The target is a glycosyltransferase from Citrobacter freundii: MNQDIHVDVILAAHNGAKFIQQQIFSILEQSHTALNLIVTDDGSSDGTVDLIHNISKQDPRVSCHVCNNAAGVVKNFNNGIQFSTADYILFCDQDDVWEKDKIELMLNEIREQEIINGEKVPCLGFSNLRIVDENLNLINDDFYNYSKLDPNNNLALNYLTWRSSVYGCTVIMNSILLKMAGMVPEHIAMHDHWYAFQAARSGKIFYMARPLVNYRQHSANVVGAQQRSTFAR

The starting design is a 79-residue minibinder: MYENFTEGQLDALIKIFKARKKIAQALIDILQDIDDNDDGDDDARARRKYQKDELINLRAISQFEIKEIRKEQERRRRQ

Computed backbone of the complex, before any changes:
Amino acid sequence: MNQDIHVDVILAAHNGAKFIQQQIFSILEQSHTALNLIVTDDGSSDGTVDLIHNISKQDPRVSCHVCNNAAGVVKNFNNGIQFSTADYILFCDQDDVWEKDKIELMLNEIREQEIINGEKVPCLGFSNLRIVDENLNLINDDFYNYSKLDPNNNLALNYLTWRSSVYGCTVIMNSILLKMAGMVPEHIAMHDHWYAFQAARSGKIFYMARPLVNYRQHSANVVGAQQRSTFAR
Amino acid sequence: MYENFTEGQLDALIKIFKARKKIAQALIDILQDIDDNDDGDDDARARRKYQKDELINLRAISQFEIKEIRKEQERRRRQ
Repeated sequence: MNQDIHVDVILAAHNGAKFIQQQIFSILEQSHTALNLIVTDDGSSDGTVDLIHNISKQDPRVSCHVCNNAAGVVKNFNNGIQFSTADYILFCDQDDVWEKDKIELMLNEIREQEIINGEKVPCLGFSNLRIVDENLNLINDDFYNYSKLDPNNNLALNYLTWRSSVYGCTVIMNSILLKMAGMVPEHIAMHDHWYAFQAARSGKIFYMARPLVNYRQHSANVVGAQQRSTFAR
Repeated sequence: MYENFTEGQLDALIKIFKARKKIAQALIDILQDIDDNDDGDDDARARRKYQKDELINLRAISQFEIKEIRKEQERRRRQ
């Protein structure tokens, strides 16, 4: 039933050669096959673009868009967002591994939420994560508990006006939200917070407790699980 | 969102959001000063980058709400 519904996965890449192929294959091997993987690259110099290009020759669902003069993750995601045409959009980091049924489960849930709340209502969902090491060995299977964060805080607009613990790599949103909120403004530093805030303000947010992303912890990560909780106190 | 607020409540909210912007900016400046004077480890710099990004978003969301309040005030003047 939902298997014919097309989704767009927007993957932001920058010098991701070490992990990006594994991440891309975790998307291409999803149980939900009706997808486009829109890779947006922020001027990689380590062979990342060549890797993506070679994959795109084997799978026409993959496209690569290099962002000239990009200045960080937000402009990189905006470069990819402009190519999205599907009714549902997911964000993807270059260095994780998605659960095989992530898209299927999240698509089923957001469509159920649309039935409940209205098909023209902006809607965003997010999930829990597992924390894994560089070799995908499990560190913890409940990111929010490990990080001492309550994911249900993200369901409240008054919380989101201050901060967010919605991780972009766990997000699905409908195109109604994307059209209403627009591209991420240039003065915003965290795209996931922007869309979560807009959804809470003008639509609906839902949380899926099931961990659907294997979130890789390594020394090159910009944000570790413990780092986000420092200012929540 | 703001259609049900009194003019006095809207004026007060603008003041609150302006104060929030100033607080966010001061904290961003502090974190940047630490980065400028620190030969510390990359993990510490990454944590401060995330903290700065949260504050940048707080500043921007505060400005967004000010603009939305002013749109509602302008709508009322045109009625």

The site combines target helices, carrying T161, W162, H193, W194, F197 and R201, with loops that include the stretch from H187 to M190. The binder lays its second helix across this surface, while its first helix reaches T161 and W162. All structures and effects on binding here are computed, reflecting a model's judgment of the interface rather than any measurement.

## Trial 1: positions 58 and 68

On the binder's second helix, L58 rests against target W162 and E68 grazes target R201. What do L58E and E68K do together?

They are predicted to destabilize the complex severely, and the model no longer places the binder reliably. Putting a charge against tryptophan could be costly, as could bringing lysine near arginine, but the two effects cannot be separated. The starting design remains the running best.

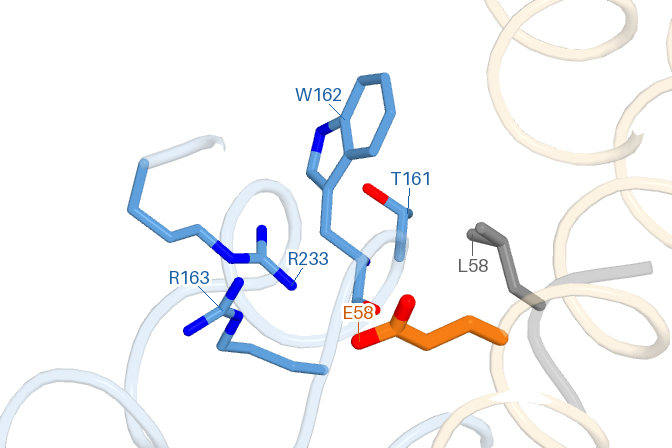
L58E near target T161, W162 and R163, with the old side chain gray, the new one orange and target residues blue. Only one of the repeated predictions is pictured each time, with dashes for its possible hydrogen bonds; some don't hold up in repeat predictions, and the text doesn't count them.

## Trial 2: position 61

Binder I61, on the second helix, sits among target T161, H193 and F197. How does I61W fare?

The variant is far less likely to bind, by the model, and is dropped. Again no dependable binding arrangement emerges. Tryptophan is probably too bulky for a space that accommodates isoleucine.

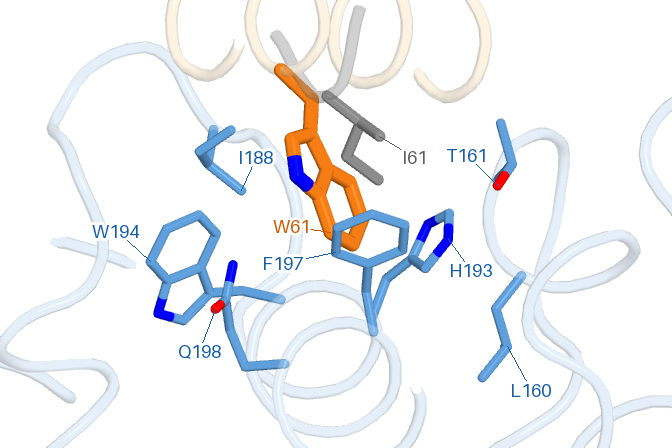
I61W with target T161, H193, W194 and F197.

## Trial 3: position 20

On the binder's first helix, R20 hydrogen-bonds to the backbone of target T161 and leans on W162. What follows from R20L?

The design is predicted to bind better and becomes the running best. L20 keeps the W162 contact without the hydrogen bond. Elsewhere, binder Y50 loses its hydrogen bond to target R228, and binder A60 its contact with H187. Leucine may suit the tryptophan's nonpolar face without the cost of partly burying a charge.

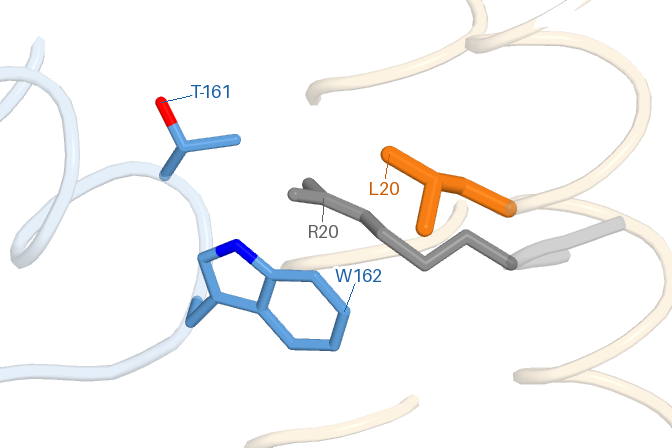
R20L beside target T161 and W162.

## Trial 4: position 43

Binder D43, on the second helix, has no consistent partner on the target. Does D43E make a difference?

It performs about the same in silico and is not kept. The longer glutamate only brushes target Q227, probably too peripheral a contact to matter.

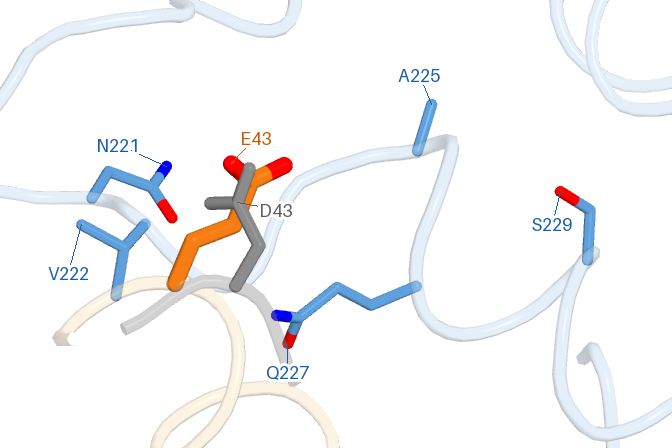
D43E near target V222, A225 and Q227.

## Trial 5: position 50

In the running best, Y50 on the second helix touches target M190 and hydrogen-bonds to the backbone of S164. What is the effect of Y50W?

This design is expected to be a weaker binder, so tyrosine stays. W50 makes no lasting contact with the target, and binder E65 slips off target F197. The larger ring, lacking tyrosine's hydroxyl, apparently cannot reproduce the same fit.

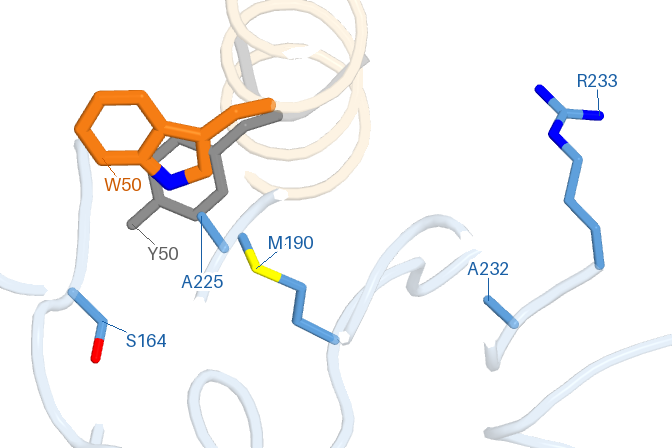
Y50W with target S164 and M190.

## Trial 6: positions 54 and 57

Midway along the second helix, E54 lightly touches target W162, R163, S164 and M190. Binder N57 lies against target I188 and M190, hydrogen-bonding to H193 and to the backbone of A189 and M190. How does the model respond to E54Q with N57D?

The pair is predicted to stabilize the complex greatly, and both changes enter the running best. Q54 settles against R163 and M190. D57 retains the hydrogen bonds and nestles against I188, A189 and H193, while binder A60 regains target H187.

A carboxylate is well suited to accepting hydrogen bonds from backbone NH groups, and neutralizing position 54 may avoid crowding negative charges on neighboring helical turns. Neither change can be credited alone.

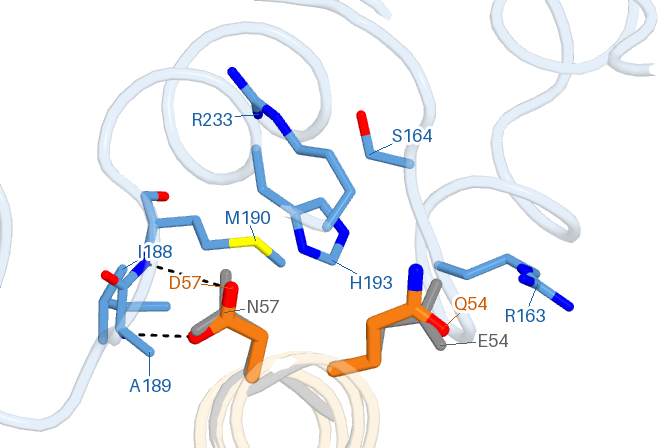
E54Q and N57D with target R163, S164, I188, A189, M190 and H193.

## Trial 7: position 51

Binder Q51, also on the second helix, has no persistent target contact in the running best. What happens with Q51E?

The variant outperforms in silico and is carried forward. E51 forms a salt bridge with target R163, although binder Y50 loses a contact with target F231. Glutamate offers much the same reach as glutamine plus a complementary charge, which likely explains the gain.

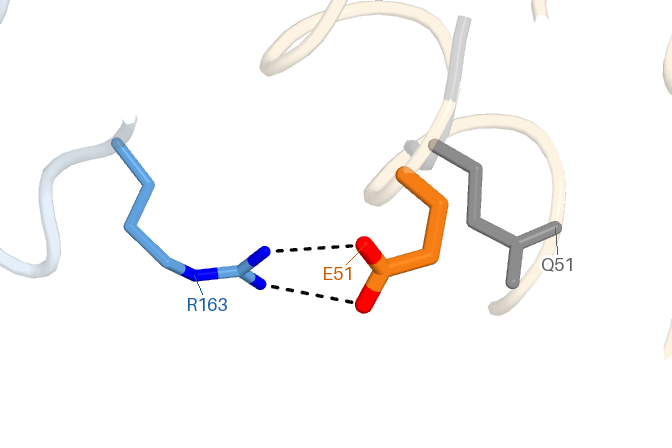
Q51E beside target R163.

## Trial 8: position 51

Binder E51 now pairs with target R163. How does E51M compare?

It is predicted to bind worse, and glutamate is retained. M51 finds no regular partner, and a hydrogen bond gained between binder Y50 and the target's S164 backbone does not compensate. With both neutral residues trailing glutamate, charge appears to be what counts here.

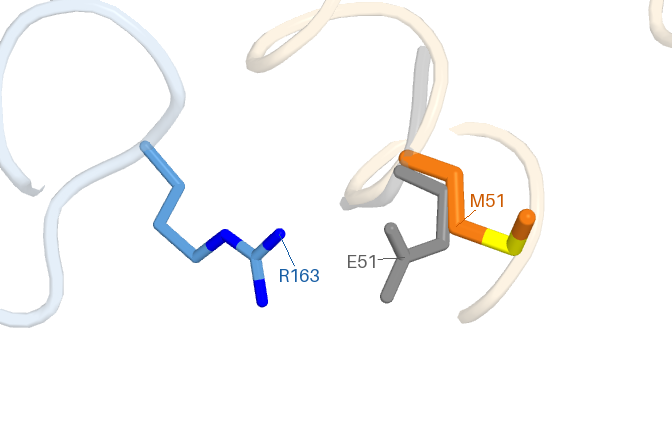
E51M beside target R163.

## Trial 9: position 57

Binder D57 contacts target I188, A189 and H193, with hydrogen bonds to H193 and the A189 and M190 backbone. Where does D57S leave the design?

It becomes much less likely to bind, by the model, and the change is discarded. S57 still touches and hydrogen-bonds to H193 but loses the loop. Binder D53 and Q54 also part from target M190, and L58 from T161. Serine is probably too short to secure the loop backbone, loosening the neighboring contacts too.

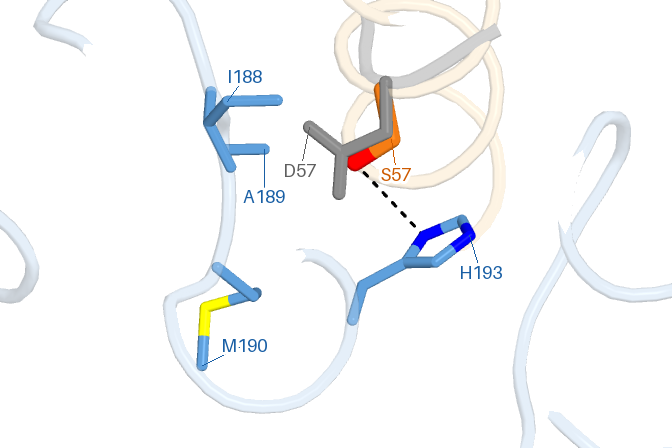
D57S with target I188, A189, M190 and H193.

## Trial 10: position 54

Binder Q54 lies against target R163 and M190 and, in the running best, hydrogen-bonds to the S164 backbone. What does Q54I do?

The result is expected to be a much weaker binder, so Q54 stays. I54 touches W162, R163 and M190, but its side chain cannot hydrogen-bond. Binder D57 loses its bond to the M190 backbone and I61 loses H193, despite new contacts from binder Y50. The branched side chain may force the helix into a poorer seat.

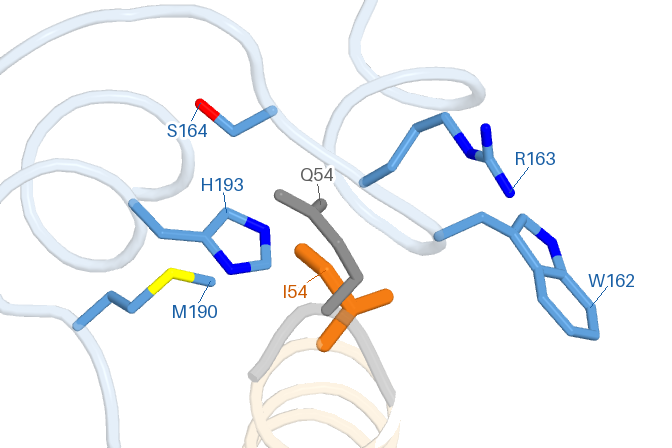
Q54I among target W162, R163, S164 and M190.

## Trial 11: position 1

M1, in the loop at the binder's N-terminus, rests on target R201. Does M1L shift the prediction?

Predicted binding is essentially unchanged, and methionine remains. L1 touches R201 too, suggesting that either nonpolar chain can lie along the arginine.

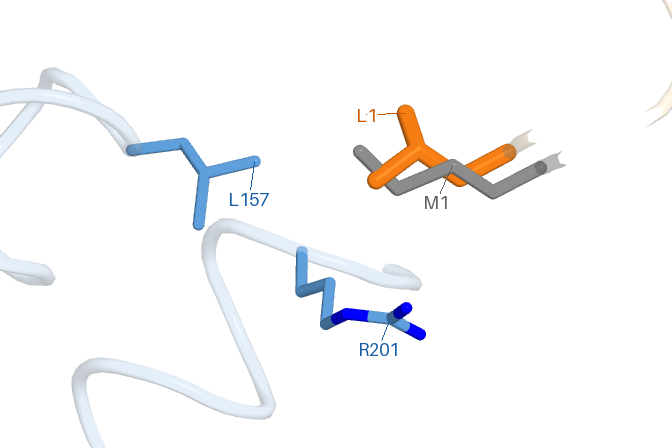
M1L near target L157 and R201.

## Trial 12: positions 57 and 65

Binder D57 holds the target's A189 and M190 backbone and H193, while E65, further along the helix, forms a salt bridge with target R201. What comes of D57N with E65M?

The pair underperforms in silico and is set aside. N57 preserves the hydrogen bonds, and M65 trades the salt bridge for contact with target F197. Binder M1 also loses R201, and L58 loses T161. Removing either negative charge could be responsible, so this does not establish that aspartate beats asparagine.

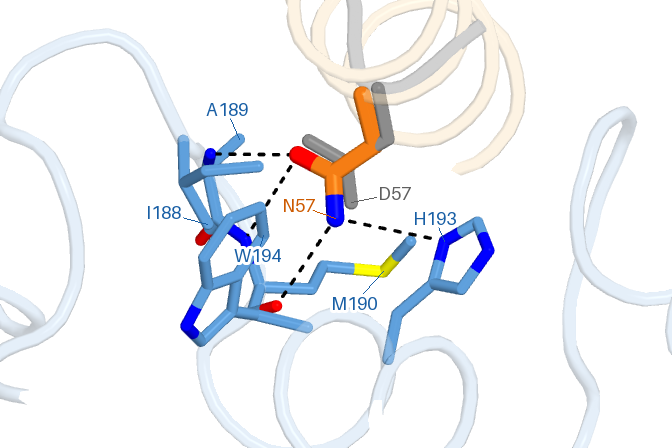
D57N with target I188, A189, M190 and H193.

## Trial 13: positions 42 and 49

Neither D42 nor K49, both on the binder's second helix, engages the target consistently. What is the outcome of D42Y with K49S?

The design is about as likely to bind as before, by the model, and neither change is adopted. Y42 and S49 also stay clear of the target, which probably explains the indifference.

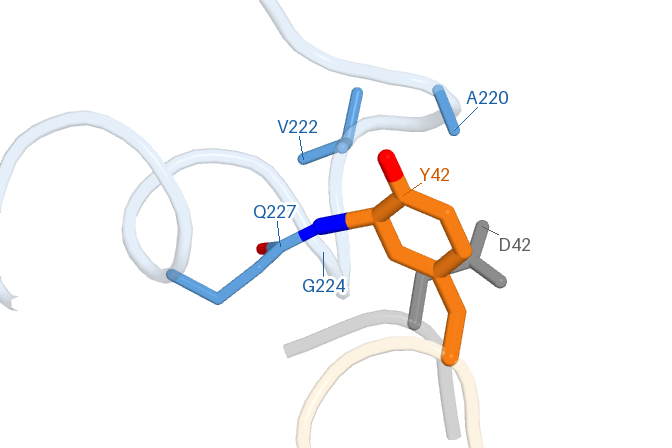
D42Y near target A220, V222, G224 and Q227.

## Trial 14: positions 50 and 58

Binder Y50 now only skims target R163, S164 and Y167, while L58 sits against T161 and W162. How do Y50R and L58I fare together?

They are predicted to destabilize the complex sharply, leaving the running best as it is. R50 grazes target R228, S229 and A232, and I58 keeps W162 but loses T161. The salt bridge from binder E51 to R163 disappears, though binder E68 gains contact with R201. Added positive charge near target arginines may disturb the bridge, or isoleucine may fit less well than leucine; the trial cannot distinguish these.

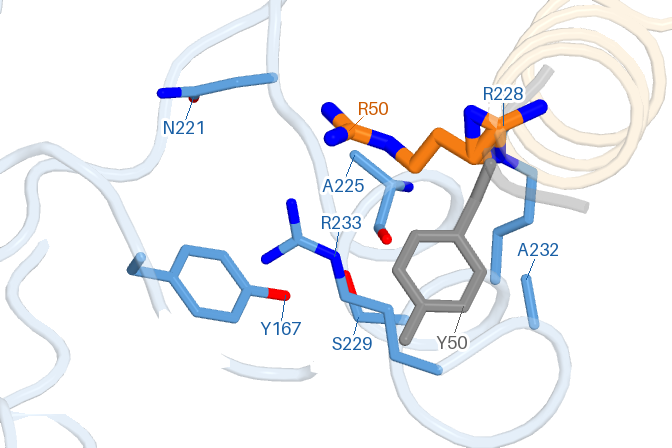
Y50R with target Y167, R228, S229 and A232.

## Trial 15: position 1

The binder's terminal M1 still touches target R201. What does M1F bring?

It performs on a par with the running best in silico and is not kept. F1 reaches target L157 as well as R201, but extra contact from a presumably mobile chain end seems to count for little.

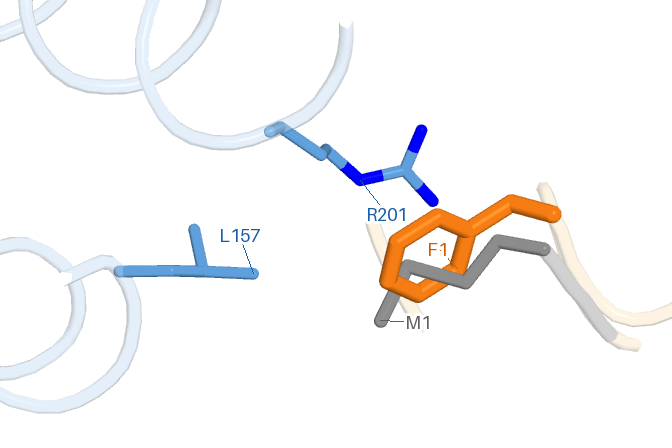
M1F near target L157 and R201.

## What the predictions favor

The best design overall comes from trial 7 and carries R20L, Q51E, E54Q and N57D: MYENFTEGQLDALIKIFKALKKIAQALIDILQDIDDNDDGDDDARARRKYEKDQLIDLRAISQFEIKEIRKEQERRRRQ

It is predicted to bind far better than the starting design, with a confidently modelled interface.

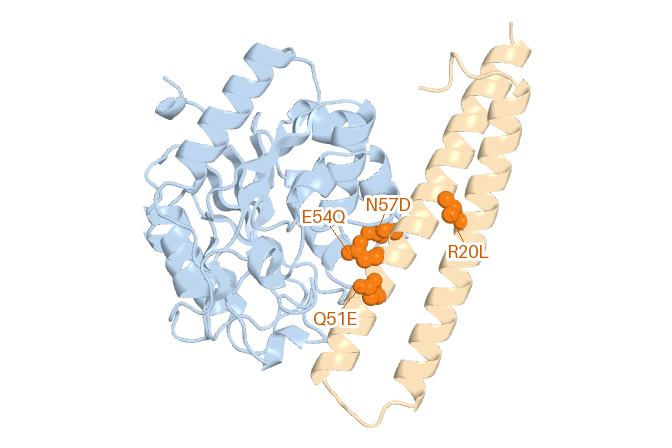
The whole final complex, with the target pale blue, the binder pale orange and side chains that differ from the start as orange spheres.

The predictions favor a helix anchored by polar side chains at the target's loops. Binder position 57 needs to hydrogen-bond to H193 and the A189 and M190 backbone, as aspartate and asparagine both do. Glutamine at 54, reaching the S164 backbone, accompanies aspartate in the best combination, and glutamate at 51 pairs with target R163.

Alongside these, the model prefers moderately sized nonpolar residues: binder L20 and L58 against target W162, and I61 among T161, H193 and F197. Binder F64, against W194, F197 and R201, and the E65 salt bridge to R201 complete the interface, though neither is tested alone.

The predictions argue against tryptophan at binder positions 50 or 61, serine at 57, isoleucine at 54 and a neutral residue at 51. Replacing L58 or E65, or putting arginine at 50, looks risky on the evidence of paired changes only. The changes tried at positions 1, 42, 43 and 49 make little predicted difference.